Q: The target is human Atherin, or a domain of it: SPVEWTVMDVVEYFTEAGFPEQATAFQEQEIDGKSLLLMQRTDVLTGLSIRLGPALKIYEHHIKVLQQG
The starting nanobody is: QVQLVETGGGLVQAGGSLRLSCAASGRDFEFLRIAWFRQAPGTEREFVALIRLFGRTEYADSVKGRFVISRDNDKNMAYLQMNSLKSEDTAIYYCGARSLGGSRPGDPDDIAEYWGQGTQVTVSS
With residues numbered sequentially along each chain, how does the nanobody sit?

A: All structures and outcomes here are computed predictions, not laboratory measurements. The binder's Phe31 (CDR1), Leu53 and Phe54 (CDR2) and Leu100 (CDR3) surround the target's helical Tyr13. Binder Arg33 and Arg52 form salt bridges with target Glu12 and Glu16, while Asp28 and Gly101 add hydrogen bonds. Throughout, swaps are in the binder, and the residues they contact are the target's.

Q: What does p.Phe31Ser + p.Arg52Val do? Phe31 touches Trp5, Tyr13 and Leu66, and Arg52 pairs with both glutamates.

A: It ranks far lower than the start, with no reliable placement. Serine probably cannot cover that hydrophobic patch, though the salt bridges go too.

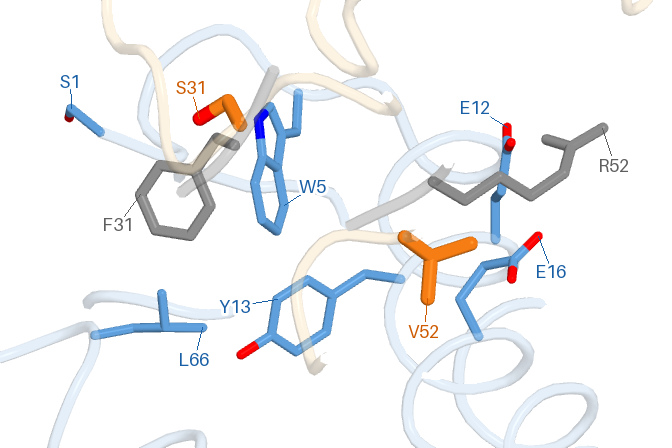
The swaps p.Phe31Ser + p.Arg52Val near Trp5, Tyr13 and Glu16, with old side chains gray, new ones orange and target residues blue. Each close-up shows one of several predicted models, with close polar atoms joined by dashes; only those that persist from model to model count as bonds in the text.

Q: And p.Leu53Ala + p.Arg104Tyr? Leu53 lies against Tyr13, its backbone hydrogen-bonded to Glu16; Arg104 in CDR3 has no lasting contact.

A: Predicted binding is greatly reduced and the pose is uncertain. Alanine may be too short to cover Tyr13, or Tyr104 may disturb CDR3.

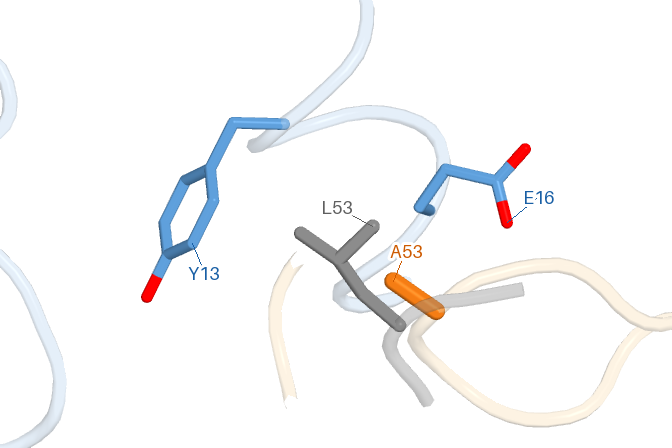
The swap p.Leu53Ala beside Tyr13 and Glu16.

Q: What about p.Leu53Asp + p.Phe54Met? Leu53's neighbor Phe54 meets Tyr13, Glu16, Ala17 and His62.

A: This comes out far behind, without a trustworthy pose. Aspartate near Glu16 likely brings repulsion, and methionine lacks the ring's flat face.

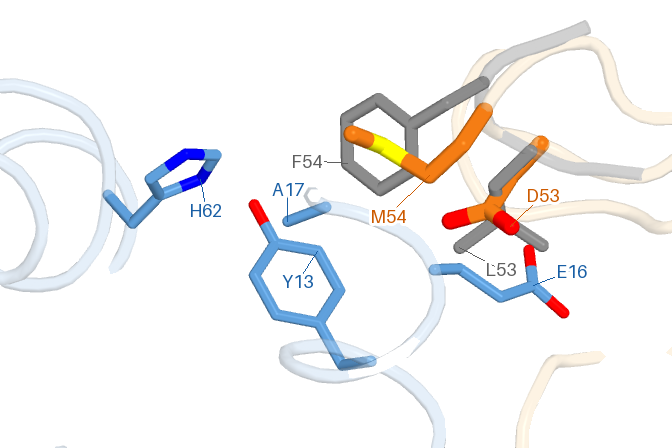
The swaps p.Leu53Asp + p.Phe54Met overlaid on the earlier pose, by Tyr13, Glu16 and His62.

Q: How does p.Leu53Met + p.Gly102Ser fare? Leu53 meets Tyr13 and Glu16, while Gly102 in CDR3 has no regular partner.

A: It ranks higher, and both swaps are carried forward. Met53 keeps the backbone bond and rests against Glu16 as well as Tyr13, perhaps thanks to its longer, flexible chain. Ser102 makes no stable contact but could affect the loop.

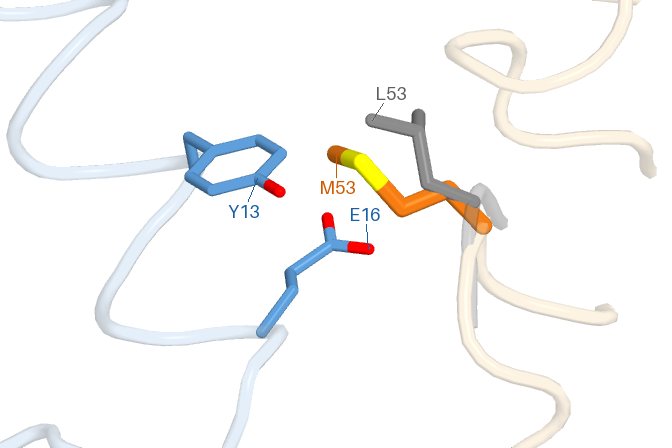
The swap p.Leu53Met beside Tyr13 and Glu16.

Q: Then p.Phe54Ile + p.Leu100Tyr? Phe54 spans Tyr13 to His62, and Leu100 now touches Trp5, Asp9, Glu12 and Tyr13.

A: By the score it is far inferior to the best design so far, with no dependable pose. Isoleucine may underfill one site while tyrosine crowds the other.

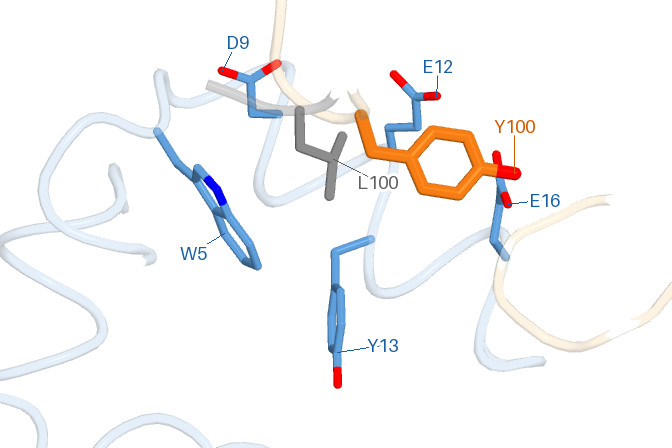
The swap p.Leu100Tyr overlaid on the earlier pose, near Trp5, Asp9 and Tyr13.

Q: In p.Asp28Ile + p.Gly101Asn, Asp28 hydrogen-bonds to Ser1's backbone, and Gly101's backbone to Asp9. What happens?

A: The predicted effect is strongly negative, leaving the placement unresolved. Isoleucine's side chain cannot hydrogen-bond, and asparagine may not fit where glycine approaches the target.

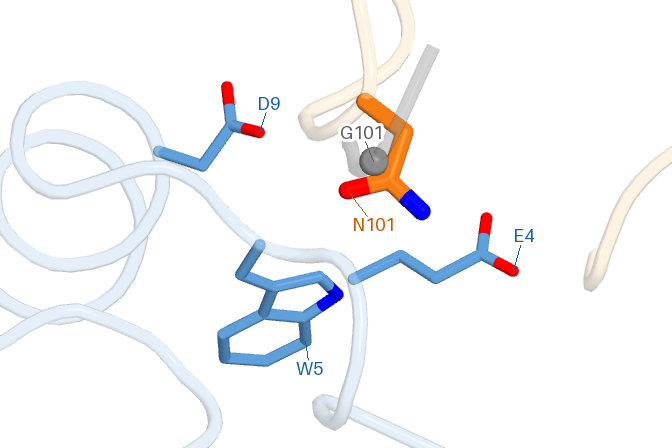
The swap p.Gly101Asn near Glu4, Trp5 and Asp9.

Q: What of p.Asp28Thr + p.Arg98Lys? Asp28 holds Ser1, and Arg98 in CDR3 currently forms a salt bridge with Glu12.

A: Predicted binding is essentially unchanged, so neither swap is kept. Thr28 only grazes Ser1 and Lys98 loses the bridge, but a new one between binder Arg27 and target Glu4 may compensate.

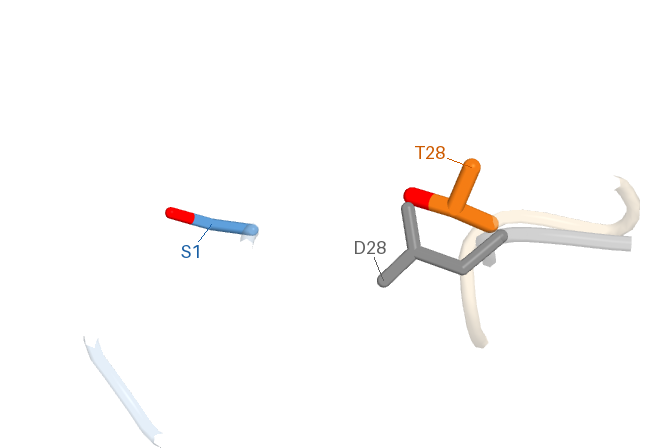
The swap p.Asp28Thr beside Ser1.

Q: And p.Met53Arg + p.Leu100His, where both old residues lean on Tyr13?

A: The variant ranks far lower and cannot be placed with confidence. Despite the acids nearby, both sites probably prefer nonpolar side chains.

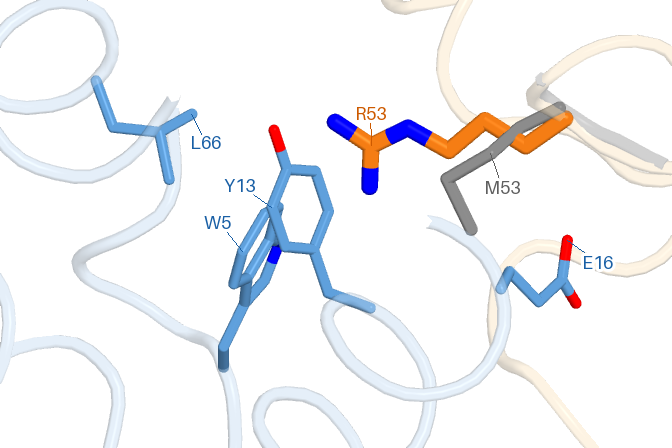
The swap p.Met53Arg overlaid on the earlier pose, near Tyr13 and Glu16.

Q: Phe31 and Leu100 share Trp5 and Tyr13. How does p.Phe31Ile + p.Leu100Ser do?

A: It falls far behind in the prediction, with no settled pose. Shrinking both side chains plausibly leaves those two rings poorly covered.

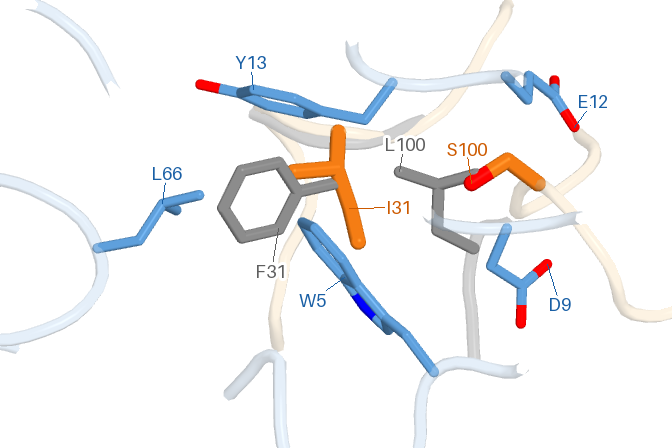
The swaps p.Phe31Ile + p.Leu100Ser overlaid on the earlier pose, around Trp5 and Tyr13.

Q: What about p.Arg98Gln + p.Ser99Gly? Arg98 pairs with Glu12; Ser99 has no consistent contact.

A: Predicted binding is improved, making this the best design so far. Gln98 gives up the bridge, Gly99 brushes Glu12, and binder Pro105 now settles against that glutamate. Glycine's flexibility may let CDR3 reseat, although the swaps cannot be separated.

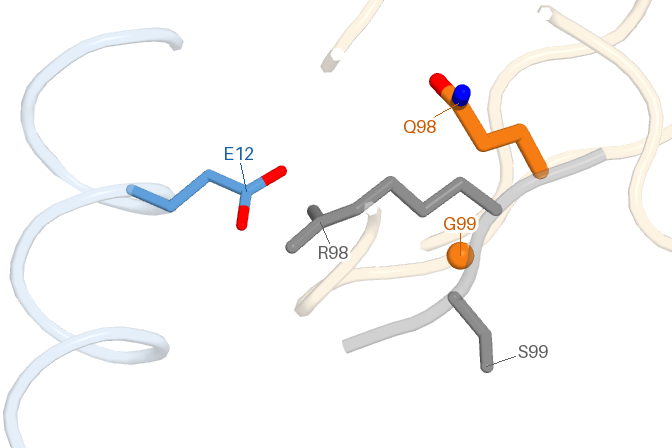
The swaps p.Arg98Gln + p.Ser99Gly near Glu12.

Q: Next is p.Arg33Ile + p.Leu100Ile. Arg33 bridges Glu12 and Glu16, and Leu100 now touches Trp5, Asp9 and Glu12.

A: The predicted effect is heavily negative. Ile100 still meets Trp5 and Asp9, plus Tyr13, but Ile33 merely skims Glu16. Arg52's packing and Met53's backbone bond with Glu16 vanish, as does Pro105's contact. Losing Arg33's charge is the likelier cause.

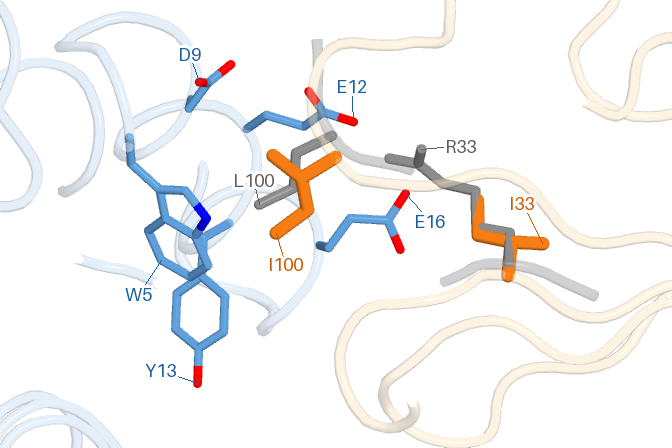
The swaps p.Arg33Ile + p.Leu100Ile near Trp5, Glu12 and Glu16.

Q: And p.Asp28Ser + p.Phe31Met, replacing Ser1's partner and the ring against Trp5, Tyr13 and Leu66?

A: It is much inferior by the score, and its pose is doubtful. Hydrophobicity alone may not suffice at 31, though Ser28 could contribute.

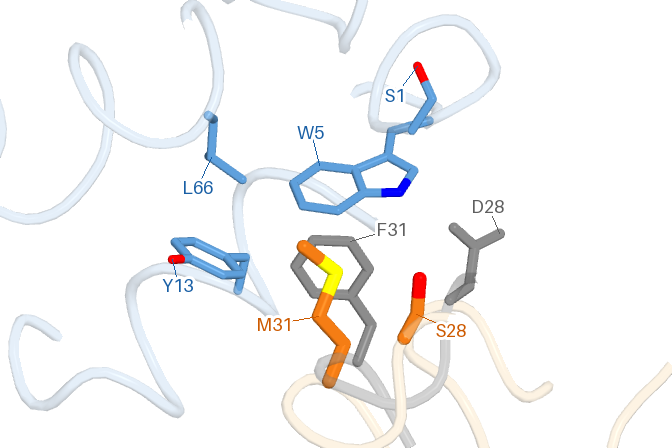
The swaps p.Asp28Ser + p.Phe31Met near Ser1, Trp5 and Tyr13.

Q: How about p.Leu100Asn + p.Pro105Phe? Both old residues touch Glu12, and Leu100 also meets Trp5 and Asp9.

A: This ranks much lower. Asn100 sits against Asp9 and hydrogen-bonds to its backbone but leaves Trp5, while Phe105 hardly reaches Glu12 and Glu16. Arg52 regains a bridge to Glu16, yet polar gains apparently cannot replace the lost packing.

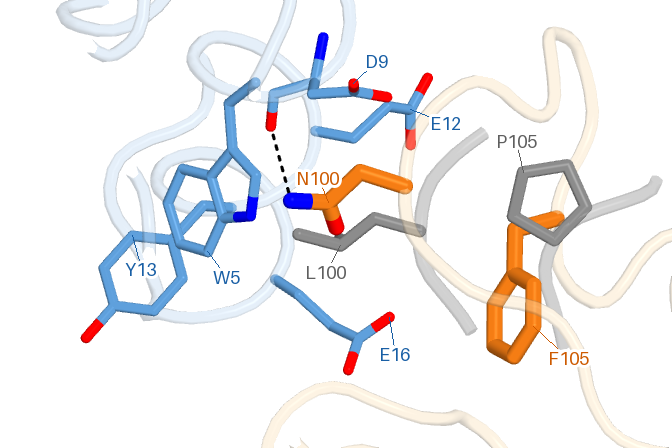
The swaps p.Leu100Asn + p.Pro105Phe near Trp5, Asp9 and Glu12.

Q: What does p.Asp28Thr + p.Phe31Tyr do to the Ser1 bond and the ring's contacts with Trp5, Tyr13 and Leu66?

A: Predicted binding is reduced. Tyr31 keeps all three partners and Arg52 bridges Glu16, but Thr28 scarcely meets Ser1 and Met53 leaves Tyr13. Since Thr28 appeared in a neutral variant, the added hydroxyl at 31 is a tentative suspect.

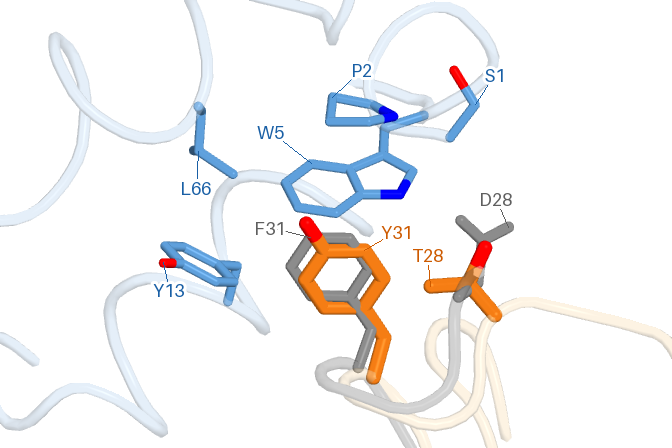
The swaps p.Asp28Thr + p.Phe31Tyr near Ser1, Trp5 and Tyr13.

Q: And p.Leu32Tyr + p.Arg52Gly? Leu32 in CDR1 has no persistent contact, and Arg52 now only rests against Glu16.

A: The variant comes out ahead, and both swaps stay. Tyr32 gains no lasting partner and Gly52 only just reaches Glu16, so these contacts do not explain the gain. Arg52 does appear dispensable here.

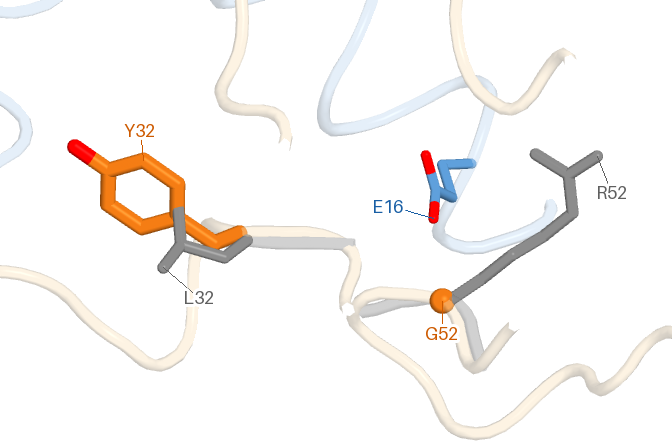
The swaps p.Leu32Tyr + p.Arg52Gly near Glu16.

Q: What about p.Arg33Tyr + p.Met53Arg? Arg33 holds both glutamates, and Met53 lies along Tyr13 and Glu16.

A: Predicted binding drops sharply, with no credible pose. An arginine at 53 probably cannot substitute for Arg33, and it replaces a nonpolar contact.

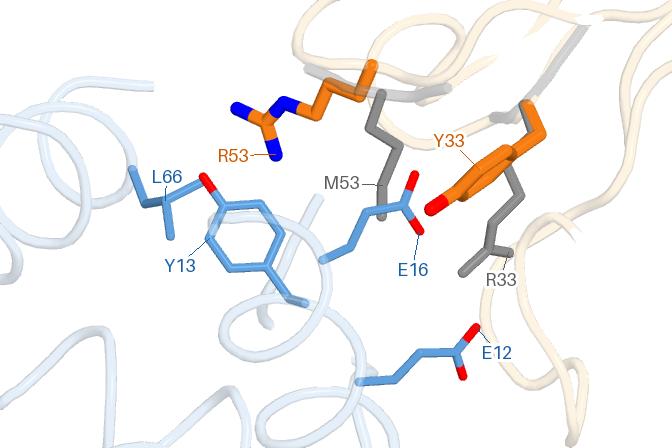
The swaps p.Arg33Tyr + p.Met53Arg overlaid on the earlier pose, near Glu12, Tyr13 and Glu16.

Q: Then p.Phe31Ser + p.Phe54Trp? Both rings touch Tyr13, and Phe31 now also reaches Pro2.

A: It ranks far below the best design so far and finds no clear placement. Serine likely uncovers the hydrophobic patch, so tryptophan cannot be judged alone.

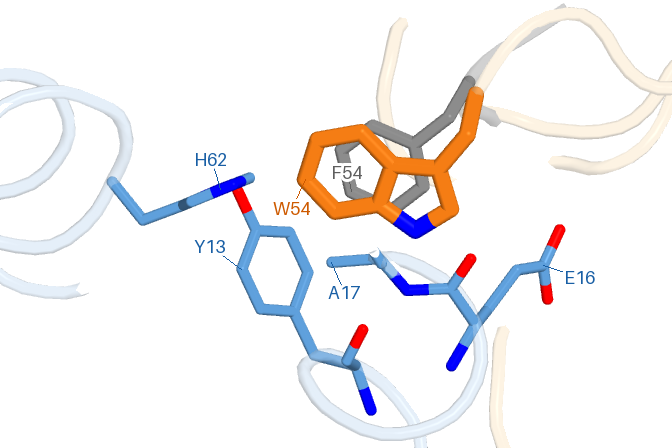
The swap p.Phe54Trp overlaid on the earlier pose, by Tyr13, Ala17 and His62.

Q: And p.Phe31His + p.Met53Pro? Both old residues meet Tyr13, and Met53's backbone bonds to Glu16.

A: The predicted effect is severely negative and the pose unreliable. Histidine is more polar than phenylalanine, and proline, lacking a backbone NH, may break that bond.

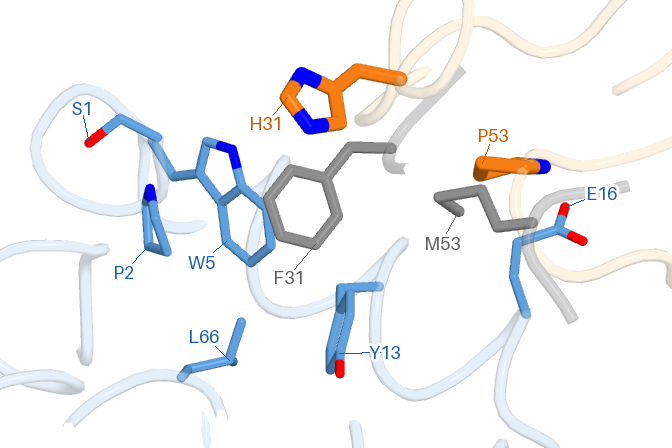
The swaps p.Phe31His + p.Met53Pro near Trp5, Tyr13 and Glu16.

Q: Which design is best overall?

A: The one carrying p.Leu32Tyr + p.Arg52Gly + p.Leu53Met + p.Arg98Gln + p.Ser99Gly + p.Gly102Ser. It ranks far higher than the start, with a confidently predicted interface.
Its sequence is: QVQLVETGGGLVQAGGSLRLSCAASGRDFEFYRIAWFRQAPGTEREFVALIGMFGRTEYADSVKGRFVISRDNDKNMAYLQMNSLKSEDTAIYYCGAQGLGSSRPGDPDDIAEYWGQGTQVTVSS

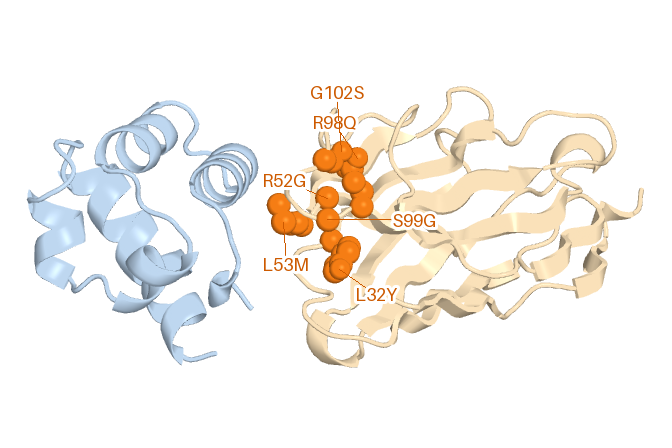
The final complex, with the target pale blue, the binder pale orange and side chains changed from the start as orange spheres.

Q: What does this target want from a binder?

A: The predictions favor nonpolar side chains around the target's Trp5 and Tyr13: phenylalanine at binder positions 31 and 54, methionine at 53 and leucine at 100. They favor Arg33 facing Glu12 and Glu16, Gly101 bonding through its backbone to Asp9 and Glu12, and Pro105 against Glu12. Asp28's bond to Ser1 seems less essential, and the arginines at 52 and 98 can go.

Because swaps come in pairs, single-position lessons remain inferences. Still, the predictions argue against shrinking the nonpolar contacts, making them polar or charged, or removing Arg33's positive charge.